# Tuning a nanobody against a DUF2493 domain-containing protein

The target is a DUF2493 domain-containing protein from Actinomycetes, and the sequence used may represent just one domain of it. The site spans helix, strand and loop, mixing aromatic and charged side chains with exposed backbone. The binder is a 112-residue nanobody.

Target sequence: MTTPRVLVTGSRTWTDTTVIRDALAKIWQWRPDTVLVTGACPRGADRLAEECWTHWGGQIEQWLADWDRHGRAAGFRRNEHMVAAGADYCLAFIHDNSRGATHCAQAAQRAGIHTVIHRNCHSSTTKD

Starting nanobody: EVQLVESGGGLVQAGGSLRLSCVASGITISNLILAWYRQPPGNERDWVATINGERTFYADSVKGRFTVSRDNAKNTLYLQMNSLEPEDTATYYCWDIKNDIWGQGTLVTVSS

Structure prediction before any mutation:
Amino acid sequence: MTTPRVLVTGSRTWTDTTVIRDALAKIWQWRPDTVLVTGACPRGADRLAEECWTHWGGQIEQWLADWDRHGRAAGFRRNEHMVAAGADYCLAFIHDNSRGATHCAQAAQRAGIHTVIHRNCHSSTTKD
Amino acid sequence: EVQLVESGGGLVQAGGSLRLSCVASGITISNLILAWYRQPPGNERDWVATINGERTFYADSVKGRFTVSRDNAKNTLYLQMNSLEPEDTATYYCWDIKNDIWGQGTLVTVSS
Repeated sequence: MTTPRVLVTGSRTWTDTTVIRDALAKIWQWRPDTVLVTGACPRGADRLAEECWTHWGGQIEQWLADWDRHGRAAGFRRNEHMVAAGADYCLAFIHDNSRGATHCAQAAQRAGIHTVIHRNCHSSTTKD
Repeated sequence: EVQLVESGGGLVQAGGSLRLSCVASGITISNLILAWYRQPPGNERDWVATINGERTFYADSVKGRFTVSRDNAKNTLYLQMNSLEPEDTATYYCWDIKNDIWGQGTLVTVSS
């Protein structure tokens, strides 16, 4: 069986590291050689997932948005390109109604990619 | 200069087969993530298939009928299309996803 690809998408405002780690642990137990594919967002779900996967020694494939070329549409175009590159699974971590994460998860579903959506609502606000 | 040039399109009867080619120049295809898209007359481009390393991915509408492959020695991407249906009529494009480079397209017409 060839190397699996797991697409991660999620809100820039996602902070629940435990949900991400638990989801990734299932992928790691199945196939630790999986390439984790992210949108390279410097915060939120992408950052947390990359930190976890890298800590375990996993491989990351990043897809950067071209803001200079596409302006406000850059994130959506990057999502379309990332999904078009193919994946076995998509893990989505959506806080409230994040437009970017929702768009990417929907694109994955239209492409026939098995997509697992984790949601975090306003009433789940993190407290210290 | 990087170019992708499709060929192999034409008129074919329903149930028939065609093989499309996409020849790359100015870049080596072995490490590229390459896709086939198609644009039916009067419609938007639809994803058909992707080849990424040794992995291949297909739209549900073409699974079992179409096969994407590449020949690194010829620097060429292929789409083998079998059991063609009139609904497969479209202009077919190859796409280098990472570099965002499209070919010019090759027309496939499937007659009933």

Every structure and binding outcome here was predicted by computation, and none was measured. Residues are numbered sequentially along each chain, not by an antibody scheme. Each trial made swaps in the incumbent, the best design up to that point, and was judged against it.

## Trial 1: R55Q and I97L

The binder's R55, in CDR2, touched the target's T2, hydrogen-bonded to its T3 backbone and formed a salt bridge with its D88. In CDR3, I97 packed against target W63, H81 and A84.

With both swaps present, the binder's predicted hold loosened sharply. No reliable binding arrangement emerged. Glutamine cannot form a salt bridge, and leucine branches differently from isoleucine, so either could have been responsible.

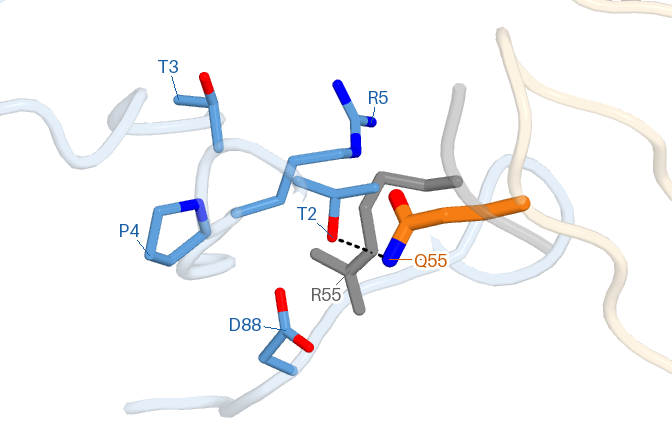
R55Q near target T2, T3 and D88, with the old side chain gray, the new one orange and target residues blue. The close-ups each come from a single predicted structure, whose polar contacts are dashed; only those that persist from model to model count as bonds in the text.

## Trial 2: I33T and I97F

The binder's I33, in CDR1, rested on target W63 and A85, and I97 shared that tryptophan.

Taking on these swaps brought a large loss of predicted binding, and the complex could not be modelled confidently. A polar threonine and a bulky phenylalanine may have spoiled the nonpolar fit around W63.

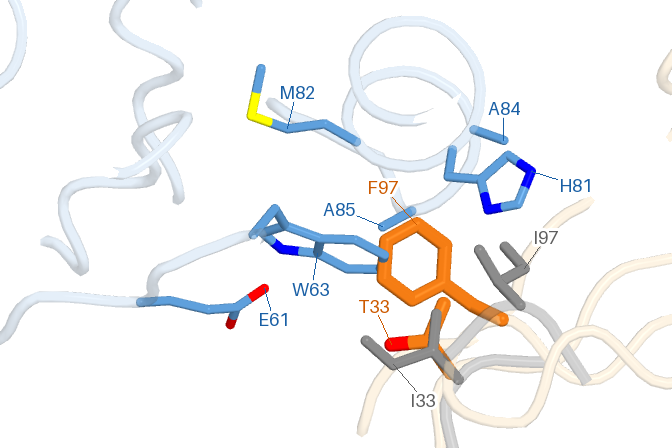
I97F and I33T laid onto the earlier design's pose, near target W63, H81 and A85.

## Trial 3: R55L and F57L

These swaps replaced the binder's partner for target D88 and its CDR2 neighbour F57, which lay against target G86 and A87.

The variant was predicted to bind far worse, with no dependable placement. Leucine offers neither arginine's charge nor phenylalanine's flat face, which may suit the exposed backbone at a glycine.

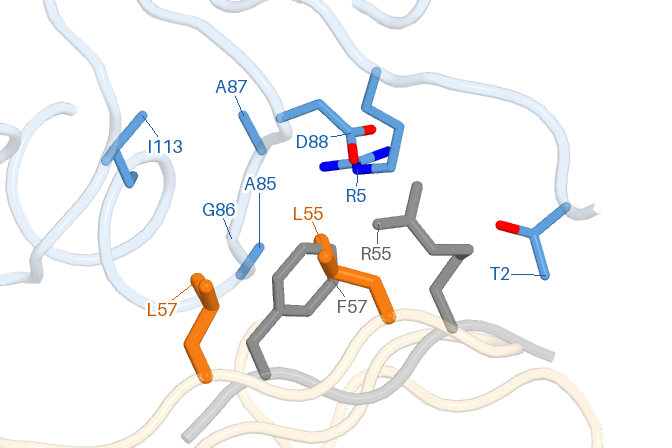
R55L and F57L near target G86, A87 and D88.

## Trial 4: N52R, F57Y and K98D

In CDR2, the binder's N52 hydrogen-bonded to the backbone of target A85, and F57 covered the adjoining loop. K98, in CDR3, leaned on target W63.

In silico, affinity fell steeply, and the binder's position became uncertain. Arginine may have been too long for position 52, or aspartate repelled by the target's nearby E61. The tyrosine's effect could not be separated from theirs.

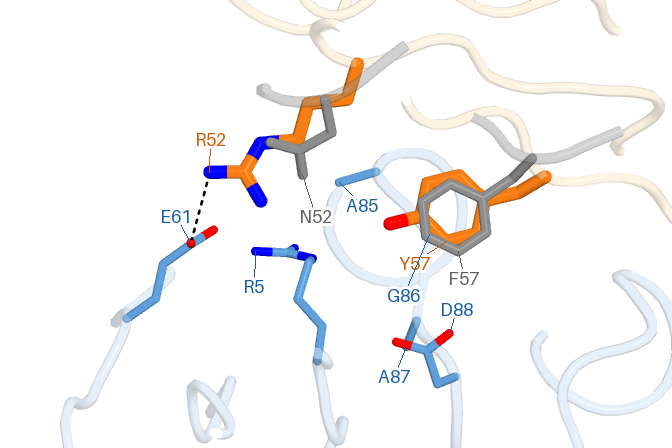
F57Y and N52R near target R5, A85 and G86.

## Trial 5: T50P and F57I

The binder's T50, in CDR2, hydrogen-bonded to the backbone of target A84 and packed on A85, just before the loop residues under F57.

What followed these swaps was severe impairment of predicted binding, without a trustworthy pose. Proline has no hydroxyl to offer and can distort a strand, while isoleucine removed the ring at 57.

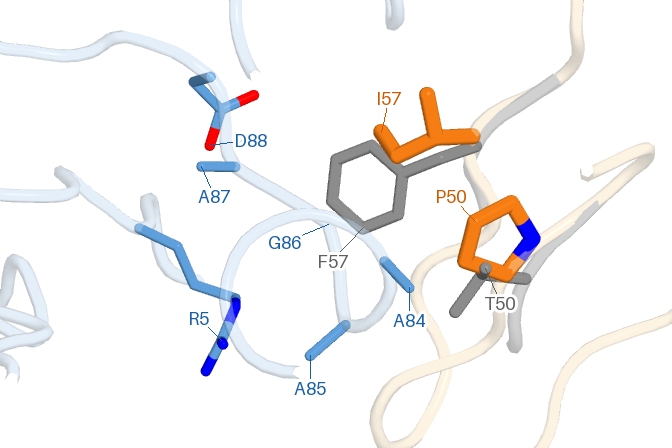
F57I and T50P laid onto the earlier design's pose, near target A84, A85 and G86.

## Trial 6: I97T and D100E

Both swaps fell in the binder's CDR3. I97 filled the space by target W63, H81 and A84, while D100 touched H81 and formed a salt bridge with target R77.

Compared with the incumbent, this binder showed a large loss of computed affinity and no convincing docking. Threonine supplies less nonpolar surface, and glutamate may have carried the charge too far. The starting design was still the incumbent.

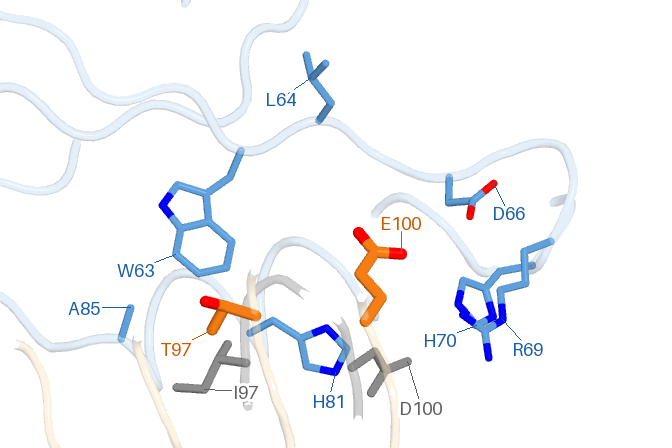
D100E and I97T near target W63, R69 and H81.

## Trial 7: N52T and K98R

The binder's N52 bonded to the target's A85 backbone, and K98 touched only target W63.

With these swaps present, the predicted hold tightened, and the variant became the incumbent. R98 stayed on W63 while adding a salt bridge to target E61 and a hydrogen bond to the target's Q62 backbone. T52 kept the A85 bond and, like F57, now touched target R5. Arginine's broad guanidinium group can serve several partners at once, a plausible source of the gain, though T52 may have contributed.

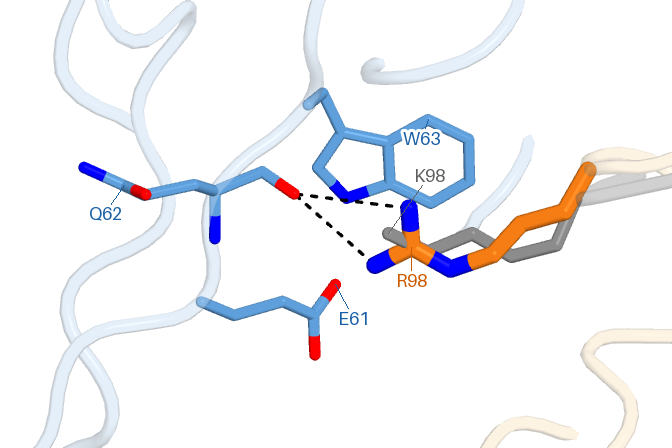
K98R beside target E61, Q62 and W63.

## Trial 8: I33P and E54D

The binder's I33 packed on target W63 and A85, whereas E54, in CDR2, merely grazed target T2 and T3.

Taking on this pair improved predicted binding, and both swaps were carried forward. P33 kept only the W63 contact, and the shorter D54 hydrogen-bonded to the target's T3 backbone. In CDR3, backbone hydrogen bonds appeared from I97 to target H81 and from N99 and D100 to target R69. Proline's compact ring may have let the binder settle differently, but neither swap was tested alone.

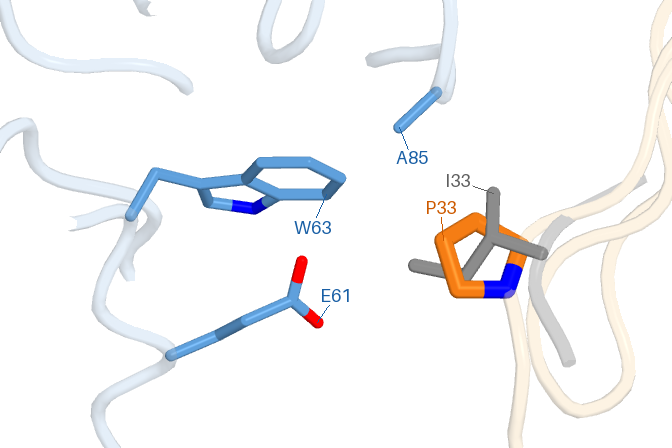
I33P near target E61, W63 and A85.

## Trial 9: R55H, R98M and N99Q

The binder's R55 engaged target T2, T3, R5 and D88, and R98 engaged target E61, Q62 and W63. N99 bonded through its backbone to target R69.

This variant was predicted to bind much more weakly and could not be placed with confidence. Replacing both arginines with largely or wholly neutral residues probably cost the salt bridges on either side of the site.

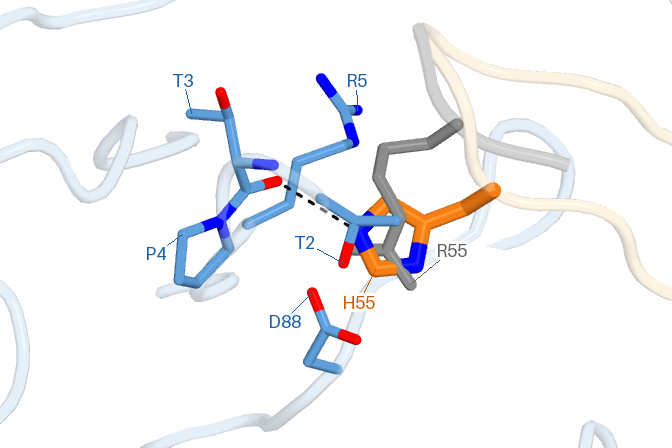
R55H near target T2, T3, R5 and D88.

## Trial 10: N31S and D54L

The binder's N31, in CDR1, had no lasting contact with the target, while D54 bonded to the target's T3 backbone.

In silico, the pair lowered affinity greatly. S31 also made no stable contact, and L54 only brushed target T2, although P33 gained contact with target A85. Leucine's side chain cannot hydrogen-bond and may suit this loop poorly, but the contacts hardly explained so large a drop.

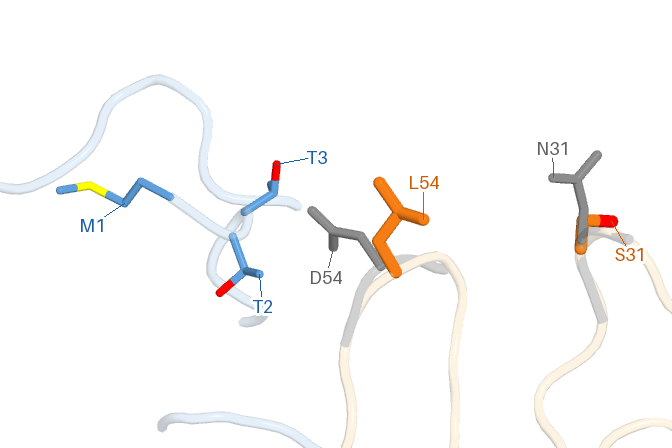
D54L and N31S, shown with target M1, T2 and T3.

## Trial 11: T52R and R98L

The binder's T52 touched target R5 and bonded to the target's A85 backbone. R98 spanned target E61 through W63.

These changes heavily impaired predicted binding, leaving no credible model of the complex. Arginine at 52 would bring bulk and like charge close to R5, and leucine at 98 could make none of the polar interactions.

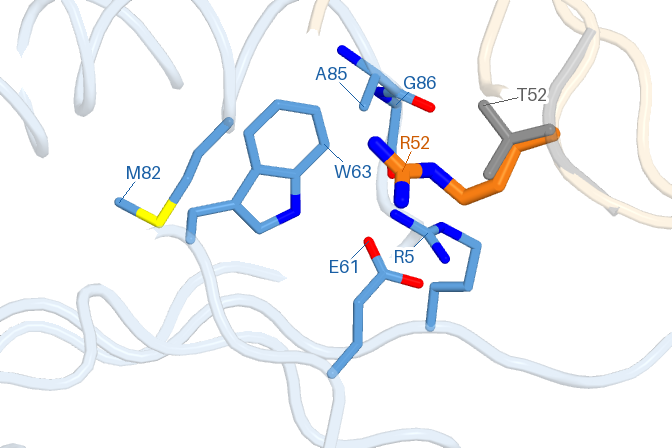
T52R laid onto the earlier design's pose, near target R5 and A85.

## Trial 12: P33D, T50I and R98K

The binder's P33 and R98 both met target W63, with R98 also bonding to target E61 and Q62. T50 held target A84 and A85.

Relative to the incumbent, computed affinity dropped sharply and the pose was unresolved. Lysine had been compatible with docking in the starting design, so the likelier causes were a carboxylate against W63 or the missing hydroxyl at 50.

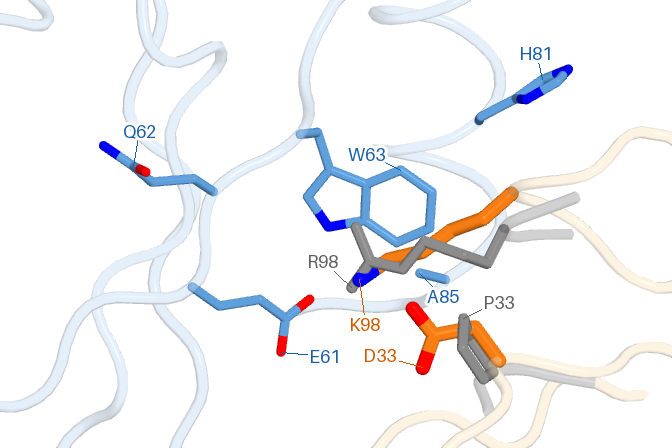
R98K and P33D laid onto the earlier design's pose, near target E61 and W63.

## Trial 13: I97H and R98N

The binder's I97 packed on target W63, H81 and A84, with a backbone bond to H81. Beside it, R98 paired with target E61.

With these swaps in place, the predicted hold slackened greatly, and no orientation was well supported. Histidine may have fitted the nonpolar space badly, and asparagine lacks arginine's reach and charge.

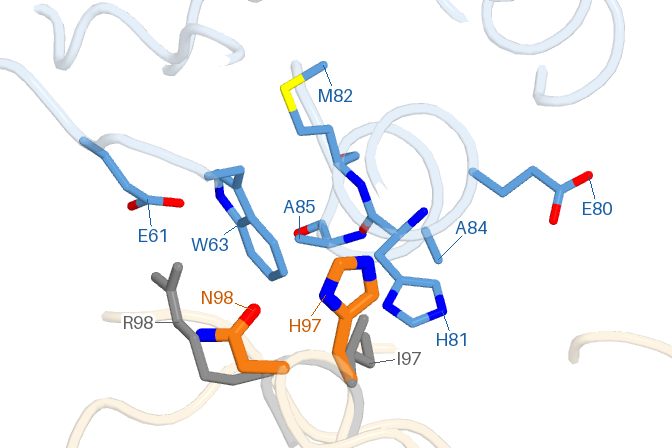
I97H and R98N laid onto the earlier design's pose, near target E61, W63 and H81.

## Trial 14: N31S, T52N and W95L

The binder's N31 had no regular target partner, T52 met target R5 and A85, and W95, in CDR3, packed on target H81 and A84.

Taking on all three improved predicted binding, making this the incumbent. The restored N52 kept the A85 bond but not the R5 contact, and neither S31 nor L95 touched the target consistently. The binder's framework W47 regained a starting contact with target A111, and D100 hydrogen-bonded to H81 as I97 lost its backbone bond there. Removing tryptophan's bulk may have eased the fit, although no swap was isolated.

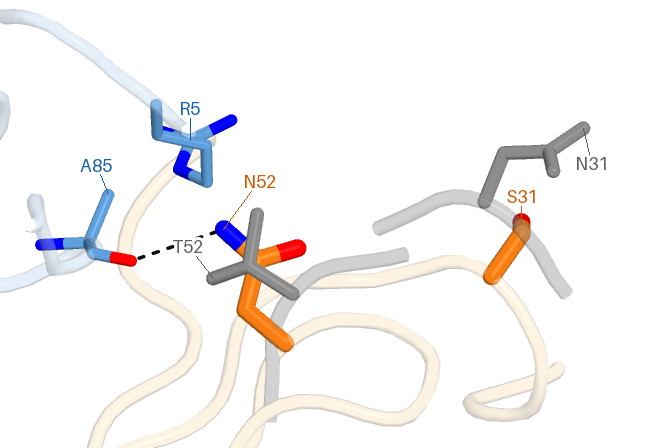
T52N and N31S, shown with target R5 and A85.

## Trial 15: F57T and I97Y

The binder's F57 covered target G86 and A87, and I97 sat against target W63, H81 and A84.

The variant was predicted to bind far worse. Y97 kept those partners and added a backbone bond to H81, but T57 lost steady contact. Despite P33 reaching target A85, the binder lost W47's packing on A111, T50's packing on A85 and D100's bond to H81. Its R55 also neared the like-charged target R5. A smaller residue at 57 and a larger one at 97 may have tilted the binder.

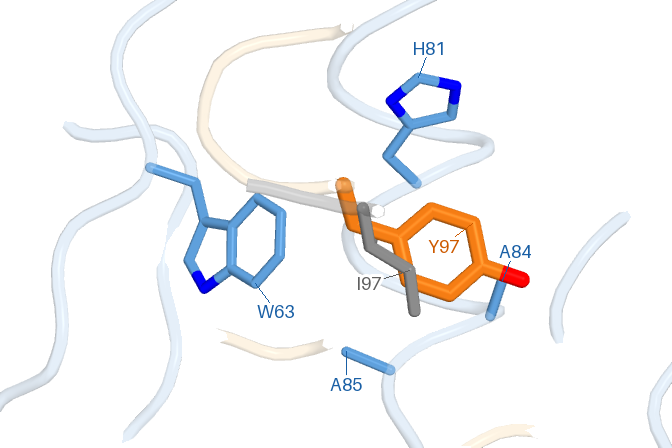
I97Y near target W63, H81 and A84.

## Trial 16: R55P and R98K

The binder's R55 engaged target T2, T3 and D88, and R98 engaged target E61, Q62 and W63.

In silico, affinity declined steeply. P55 retained only the T2 contact, K98 scarcely reached W63, and D100 lost its hydrogen bond to target H81. Both salt bridges vanished even though lysine is positive, suggesting that shape mattered at 98 as well as charge.

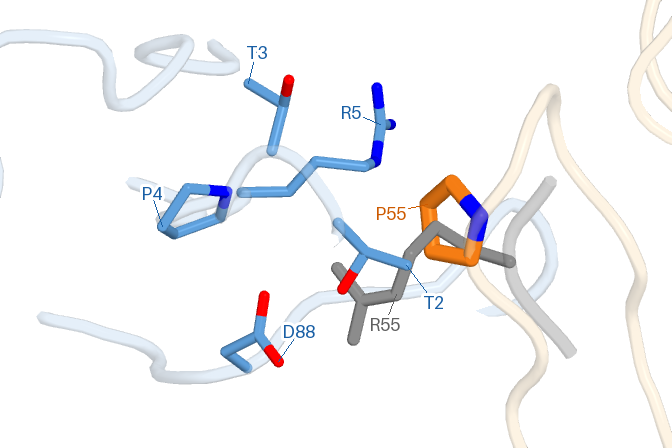
R55P near target T2, T3 and D88.

## What this target wants from a binder

The best design came from trial 14. It differed from the start by N31S, I33P, E54D, W95L and K98R, and was predicted to bind far better, with a confidently modelled interface.

Final nanobody: EVQLVESGGGLVQAGGSLRLSCVASGITISSLPLAWYRQPPGNERDWVATINGDRTFYADSVKGRFTVSRDNAKNTLYLQMNSLEPEDTATYYCLDIRNDIWGQGTLVTVSS

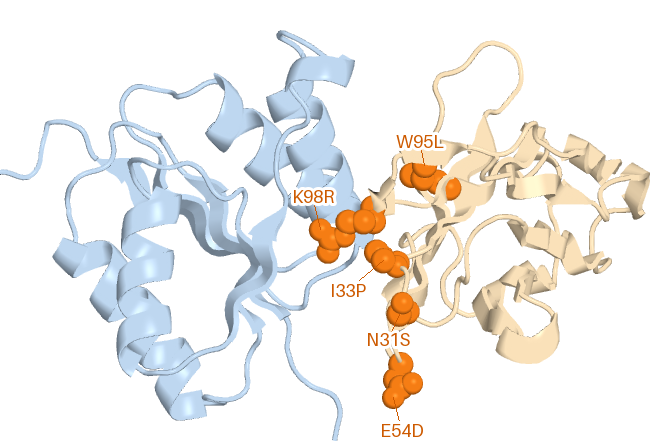
The final complex, with the target pale blue, the binder pale orange and side chains that differ from the start as orange spheres.

The predictions favor a compact nonpolar centre, with binder P33 on target W63 and I97 against target W63, H81 and A84. They favor an arginine on each flank, R55 for target D88 and the T3 backbone, and R98 for target E61 and the Q62 backbone.

Along target A84 to A87, they favor small hydrogen-bonding side chains, threonine at binder position 50 and asparagine or threonine at 52, followed by phenylalanine at 57. At the edges, binder W47 covered target A111, the backbone of N99 and D100 met target R69, and D100 bonded to target H70 and H81.

The predictions argue against giving up either arginine, replacing I97 or F57, or putting arginine at 52, a negative charge at 33 or leucine at 54. Because every trial combined swaps, these preferences remain inferences about individual positions.